A methionine sits at the end of a largely hydrophobic stretch of helix on the target, a flavodoxin from Caballeronia, with arginine-bearing loops completing the site. The binder is a 67-residue minibinder that faces this surface with two helices. All structures and binding outcomes here are inferred by computation, and none is measured.

Target sequence: MSRVLIVYFSRTGATRRVAAALATTLHADVEEIIDRSDRSGTLGILRCVLDSVMRRSASVEPMRHDLSAYQMVVIGSPVWAGRVSAPVRAWLATHRRRLPRVALFCTLAGRSSESALKELCELAAKQPVARCAISQRNAPQGEESRALNLFAQRIERTLAHIEEIEWAA

Starting binder sequence: HLTEAEKQAIREWYIAEGWGLIAEYGDVREQIEEAEEKDPELEAELERVYQRMERKYEEFERWLAAN

Backbone model:
């Protein structure tokens, strides 16, 4: 059974690709957050992005995995205009009290988004063991792959440290 | 009464307007993050762009409901 669950939202696929790469590296289970908000009409994507920028919540499907089964939850969100996506905001509002140790990542098209990583930390109400921002412009096939590898290594080191403590108890 | 082609053009126009406002909002946020001191004019500009986004979005939703 995996010790890590990756929970993410993806609208265009970029976050999904990062989550899949992390799942392979960490041997993690994966859960995609499903947004139930307005899936009809020509503006579905724009509406999602506008809701996220306006800091509105979304309606998301119930979680399928049991958070208590994991030692680490990795949470990933796309970031638009420096804001965490509305589906991830809603998911964290519902589940943050049940989170174990966390690690956080975001995918973005613009420059720095320290404000988005700060927002993720605040929403999770926990200090993450690792944080990572991945630029969508520089797909995770170059320098972004290096950042992602360092992120995964920090998670792995934390899990190994936990196991060492448990052995010594 | 608008044709389907005309409705589609109007929808595409609203979509383009929406993305433009999101980009403008993001640009102002980046300027605020890059500023070494708080700048009240940038904060006011951010609020103005936010209000424009909300108003345009409501306008488009009303148009969709009618068309």
């Amino acid at each position: 059974m995996s010790r890590v669950l990756i929970v993410y939202f993806s609208r265009t696929g970029a976050t999904r690709r990062v989550a899949a790469a992390l799942a392979t590296t960490l041997h993690a289970d994966v859960e995609e957050i499903i947004d139930r908000s307005d899936r009809s009409g020509t503006l579905g994507i724009l509406r999602c992005v506008l809701d996220s920028v306006m800091r509105r919540s979304a309606s998301v499907e119930p979680m399928r995995h049991d958070l208590s089964a994991y030692q680490m939850v990795v949470i990933g969100s796309p970031v638009w205009a420096g804001r965490v996506s509305a589906p991830v905001r809603a998911w964290l509002a519902t589940h943050r009290r049940r989170l174990p140790r966390v690690a956080l990542f975001c995918t973005l098209a613009g420059r720095s988004s320290e404000s988005a990583l700060k927002e993720l930390c605040e929403l999770a109400a926990k200090q993450p063991v690792a944080r990572c921002a991945i630029s969508q412009r520089n797909a995770p096939q170059g320098e972004e792959s290096r950042a992602l590898n360092l992120f995964a290594q920090r998670i792995e080191r934390t899990l190994a440290h936990i196991e060492e403590i448990e052995w010594a108890a | 009464h608008l044709t389907e082609a005309e409705k589609q053009a109007i929808r595409e126009w609203y979509i383009a307007e929406g993305w433009g406002l999101i980009a403008e909002y993001g640009d102002v946020r980046e300027q605020i993050e890059e500023a070494e001191e708080k700048d009240p004019e940038l904060e006011a500009e951010l609020e103005r762009v936010y209000q424009r986004m909300e108003r345009k979005y409501e306008e488009f939703e009303r148009w969709l409901a009618a068309n």

Each trial mutates the working design, the best so far, and is compared with it.

Judged against the starting design, Y25Q confers diminished predicted binding. Tyr25, on the binder's first helix, rests against target Val53 and hydrogen-bonds to target Arg83. The variant has no reliable modelled placement. Glutamine can hydrogen-bond, but probably cannot replace the ring's nonpolar surface.

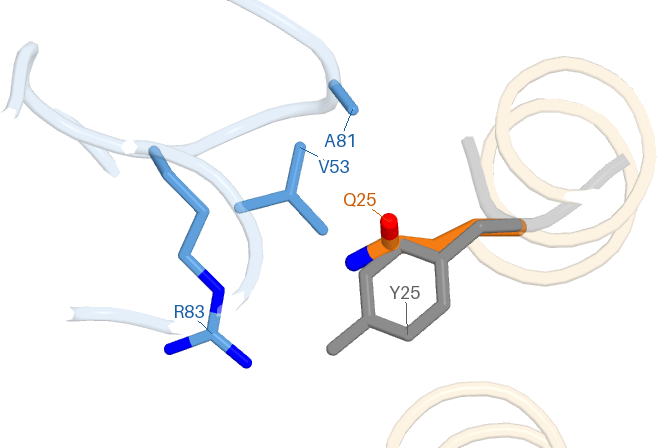
Y25Q beside target Val53, Ala81 and Arg83, with the old side chain gray, the new one orange and target residues blue. In every panel, a dashed line is a polar contact in that particular model; the text counts only contacts that most of the models share.

The predicted binding outcome for E30A is a gain. Glu30, on the first helix, forms a salt bridge with target Arg111, whereas alanine simply packs against that residue. Alanine favors helices and thins a cluster of acidic binder residues, which may outweigh the lost charge pair. E30A enters the working design.

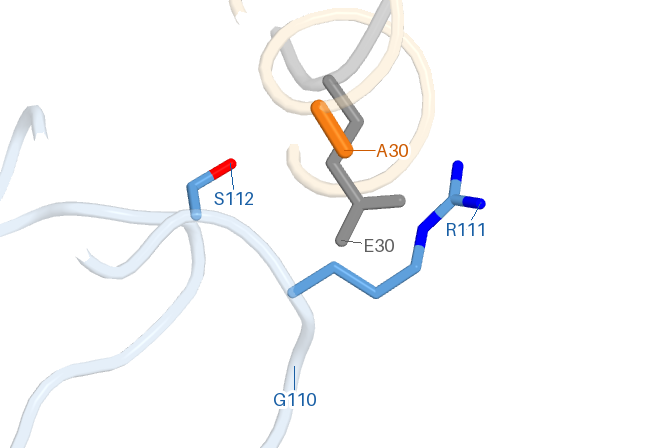
E30A near target Gly110, Arg111 and Ser112.

The computed outcome of R29Y is a loss of binding. Despite the nearby positive charge of target Arg83, binder Arg29 hydrogen-bonds to the target's Ala81 backbone and Ser115. The tyrosine variant cannot be placed with confidence, suggesting that a rigid ring fits this polar spot poorly.

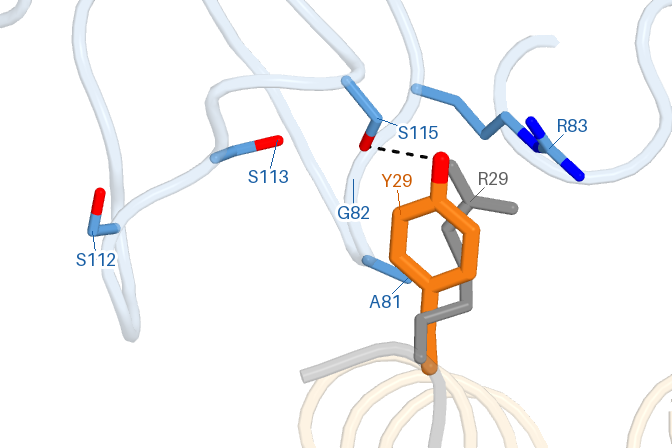
R29Y among target Ala81, Arg83 and Ser115.

For the I15L/E58D variant, we expect weaker binding than for the working design. Ile15, on the first helix, contacts target Thr42, Leu43 and Leu46, while Glu58, on the second, only grazes target Arg56. No dependable binding arrangement emerges. Ile15 has more contact to lose, but the two effects cannot be separated.

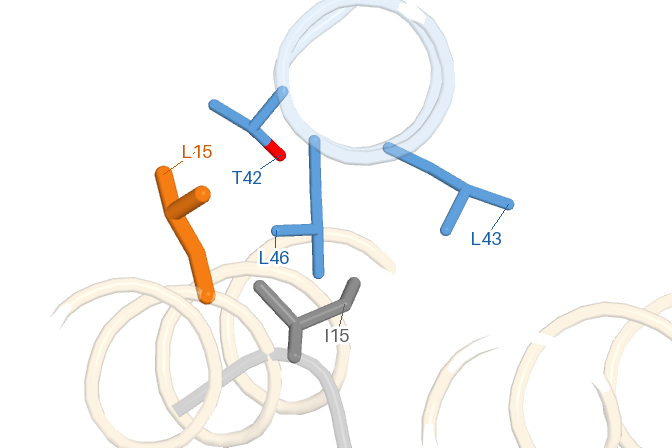
I15L beside target Thr42, Leu43 and Leu46.

Relative to the working design, W19F confers improved predicted binding. Trp19, on the first helix, lies against target Ile45, Leu46 and Val49, and phenylalanine retains the first two. Binder Phe60 gains contact with target Leu46, while binder Tyr57 loses target Met54. The smaller ring may let the helices settle differently in this background. W19F is carried forward.

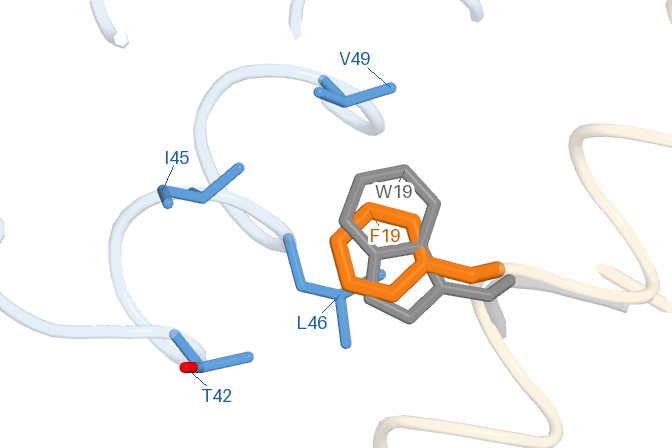
W19F against target Ile45, Leu46 and Val49.

The modelled result for R29N/E33I is a loss. On the first helix, Asn29 preserves the hydrogen bond to the target's Ala81 backbone but not the one to Ser115. Ile33 packs against target Ser115, giving up the packing and backbone hydrogen bond that Glu33 makes with target Glu114. Weaker polar anchoring is a plausible cause, though neither mutation is isolated.

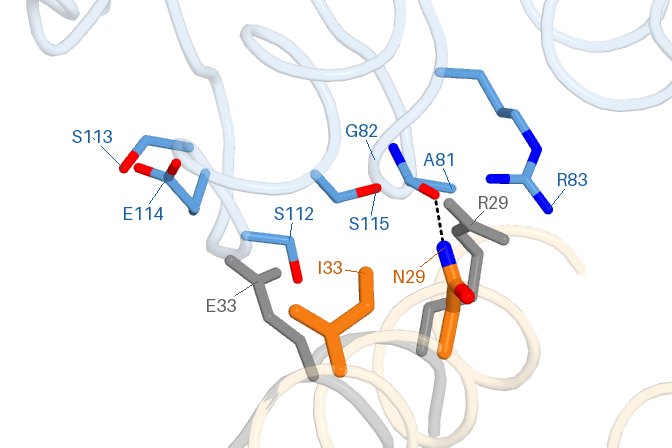
R29N/E33I near target Ala81, Glu114 and Ser115.

The outcome of A30I is a predicted loss of binding. Both side chains contact target Arg111, so the contacts do not explain the difference. Isoleucine branches close to the backbone and may suit the binder's helix less well than alanine.

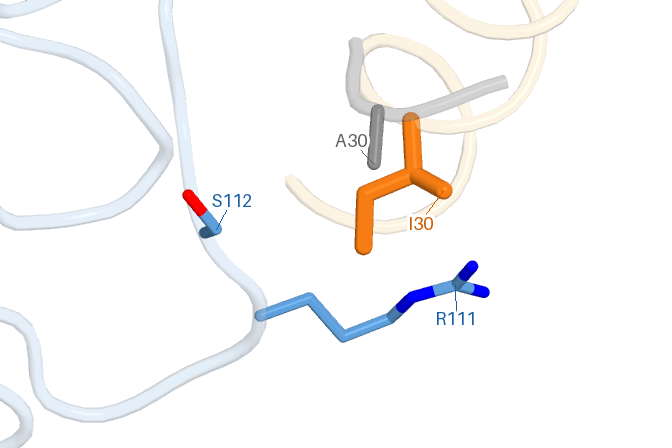
A30I beside target Arg111 and Ser112.

For G26Y, we expect binding to be far weaker than the working design's. Gly26, on the first helix, makes only marginal contact with target Ala81, and the variant yields no credible complex. The helix probably passes too close to this target loop to accommodate a ring.

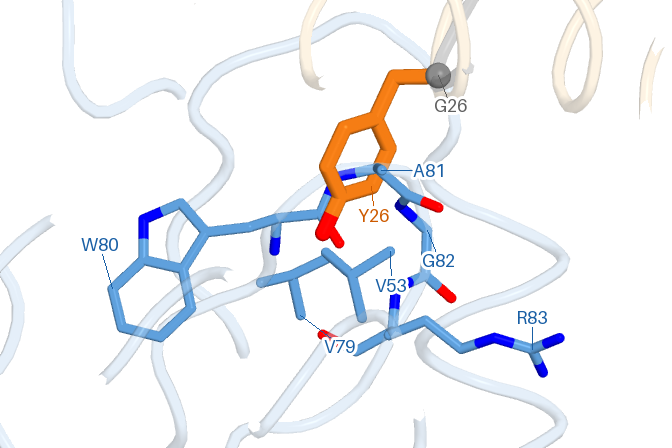
G26Y laid onto the earlier design's pose, near target Trp80, Ala81, Gly82 and Arg83.

Judged against the working design, G18L confers greatly improved predicted binding. Gly18, on the first helix, just brushes target Leu46, whereas leucine packs against target Leu46 and Leu50. It likely fills a hydrophobic vacancy and steadies the helix. The gain comes even though binder Ile15 loses target Leu43 and binder Phe19 loses target Ile45. G18L joins the working design.

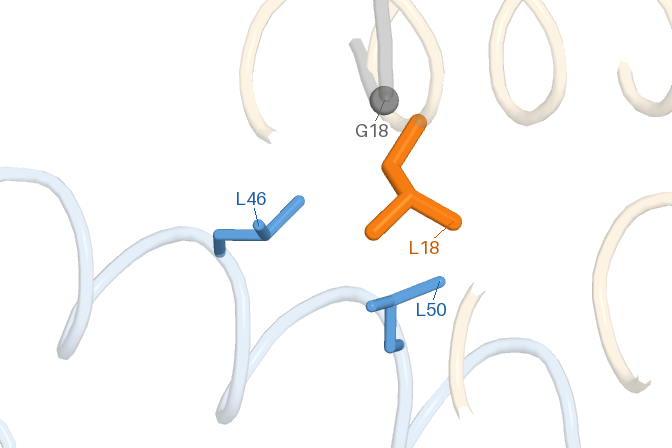
G18L against target Leu46 and Leu50.

The predicted binding outcome for I15K/D27E is a loss. Lys15 still contacts target Leu46 but trades packing on target Thr42 for a hydrogen bond, and binder Phe60 loses target Leu46. Further along the first helix, Glu27 retains the salt bridge that Asp27 makes with target Arg111. A charge at the edge of the hydrophobic patch is the likelier liability.

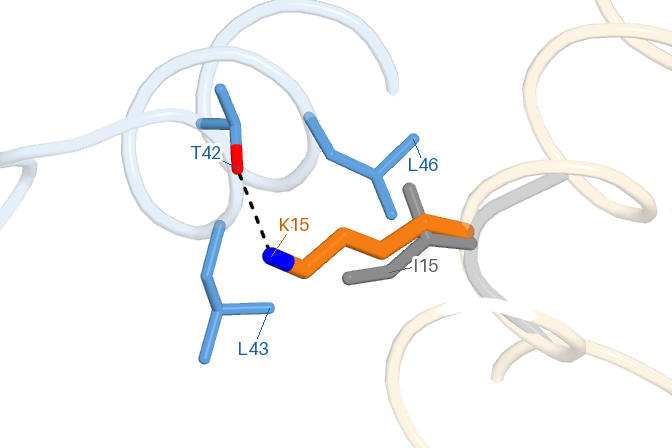
I15K beside target Thr42, Leu43 and Leu46.

The computed outcome of the reversion F19W is no real change in binding. Tryptophan adds target Ile45 and Val49 to the Leu46 contact, but binder Ile15, Phe60 and Leu64 lose target Thr42, Leu46 and Leu43, respectively. With binder Leu18 present, these changes appear to cancel. Phe19 stays.

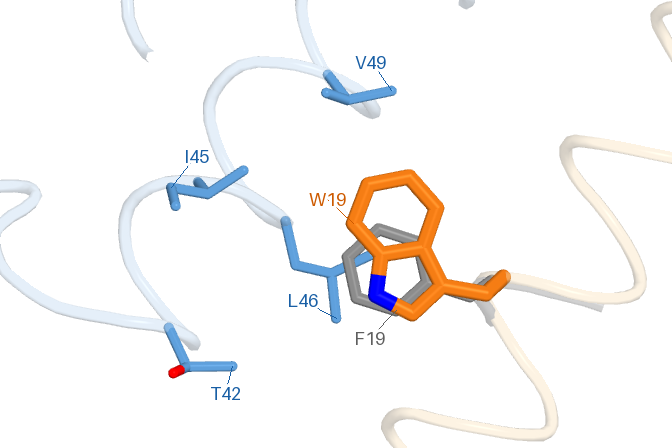
F19W against target Ile45, Leu46 and Val49.

For the D27E/L46A variant, we expect stronger binding than for the working design. Position 27 keeps its salt bridge to target Arg111, and the binder's own position 46, on the second helix, has no consistent target contact with either side chain. Binder Glu33 and Glu34 gain packing on target Ser112 and Arg111, respectively, while binder Arg29 loses its hydrogen bond to target Ser115. A small shift along this loop may help, but neither mutation can be credited alone. Both are retained.

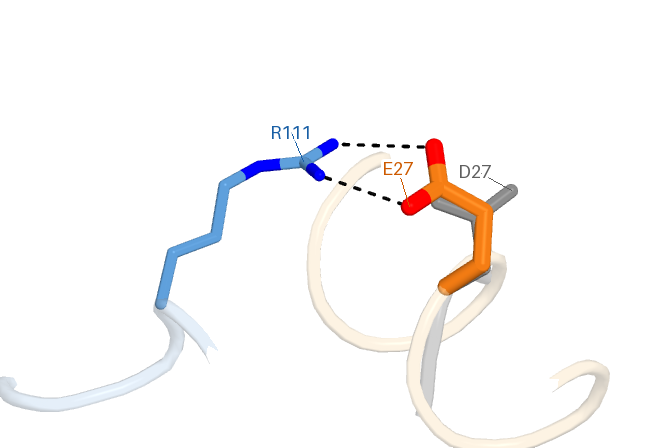
D27E beside target Arg111.

Compared with the working design, Y50I confers diminished predicted binding. Tyr50, on the second helix, packs against target Met54, whereas isoleucine hardly reaches target Val53. Binder Ile15 also loses target Thr42, and binder Arg29 and Glu33 lose hydrogen bonds to target Ala81 and Ser115. The ring's reach to the methionine may hold the wider interface in position.

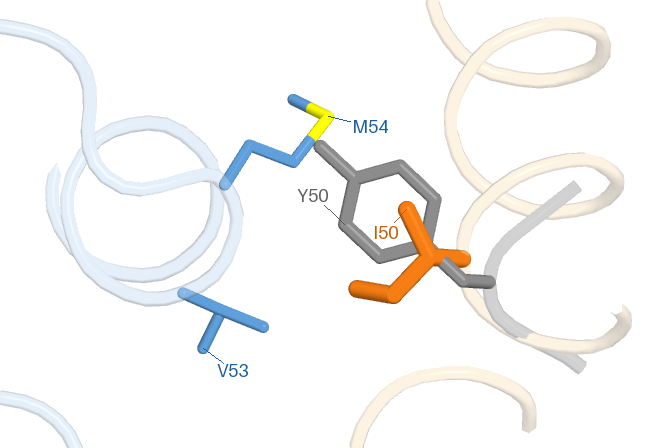
Y50I near target Val53 and Met54.

The modelled result for Y57F is a loss. Tyr57, on the second helix, contacts target Arg47, Leu50 and Met54 and hydrogen-bonds to target Asp51. Phenylalanine keeps only Leu50 and picks up target Arg56, while binder Glu34 loses its packing on target Arg111. The hydroxyl probably anchors the ring as well as supplying a polar contact.

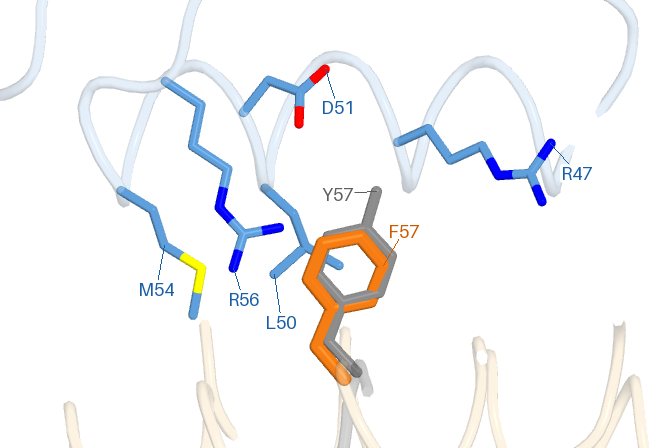
Y57F among target Arg47, Leu50, Asp51, Met54 and Arg56.

The outcome of R29L is a predicted loss of binding. Leucine removes the like-charge pairing with target Arg83, but replaces the hydrogen bond to the target's Ala81 backbone with packing alone. Binder Ile15 and Glu34 also lose packing on target Thr42 and Arg111. Taken with the tyrosine and asparagine variants, this suggests that the position favors a long, flexible hydrogen-bond donor.

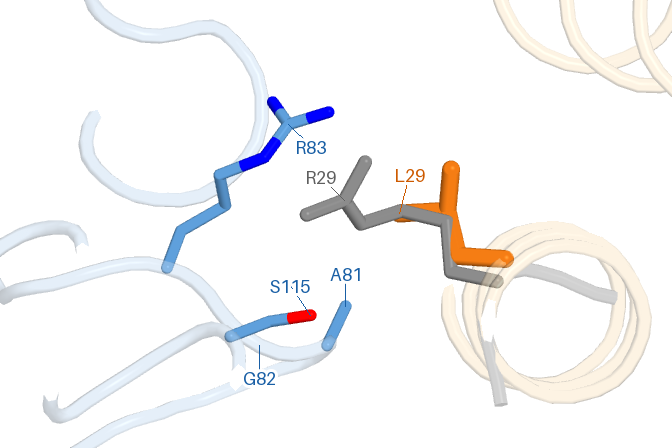
R29L near target Ala81, Arg83 and Ser115.

For A30L, we expect binding on par with the working design's. Leucine, like alanine, rests on target Arg111. Binder Glu33 exchanges target Ser112 for packing and a hydrogen bond with Ser113, and binder Glu34 loses its packing on target Arg111. Size alone is therefore unlikely to explain the isoleucine result. Ala30 stays.

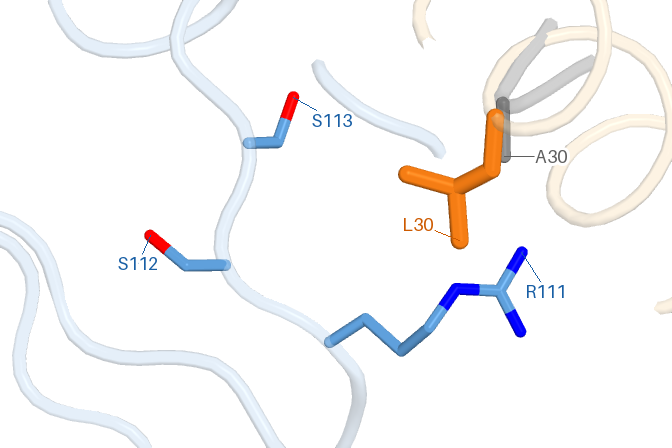
A30L beside target Arg111, Ser112 and Ser113.

The best design overall carries G18L/W19F/D27E/E30A/L46A. It is predicted to bind far better than the starting design, with a confidently modelled interface.

Final binder sequence: HLTEAEKQAIREWYIAELFGLIAEYGEVRAQIEEAEEKDPELEAEAERVYQRMERKYEEFERWLAAN

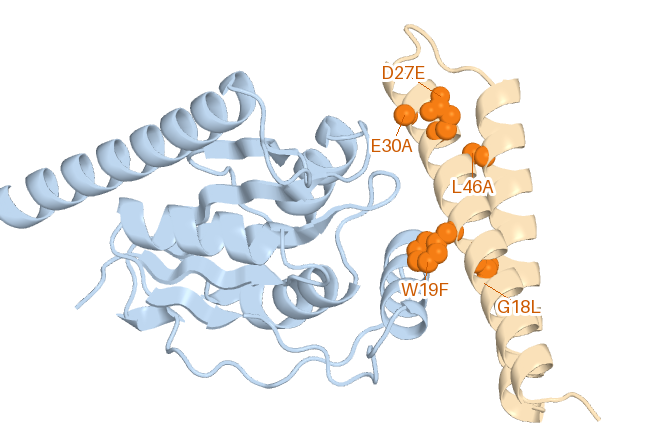
The final complex, with the target pale blue, the binder pale orange and side chains that differ from the start as orange spheres.

The predictions favor broad hydrophobic coverage of the target helix from Thr42 to Met54. Binder Leu18, on target Leu46 and Leu50, gives the clearest gain, supported by Ile15, Ile22, Met53, Phe60, Leu64 and either phenylalanine or tryptophan at 19. Tyrosine is preferred at binder position 25 for target Val53 and Arg83, at 50 for Met54, and at 57, where its hydroxyl reaches Asp51.

The rest of the site favors mostly polar partners: binder Arg29 for the target's Ala81 backbone, Glu33 for Glu114 and Ser115, Glu27 and Glu34 for Arg111, and Glu61 for Arg47. Binder position 30 does best with alanine or leucine. The predictions argue against a bulky ring at 26, glutamate or isoleucine at 30, replacing Arg29 or the three tyrosines and, less certainly, replacing Ile15.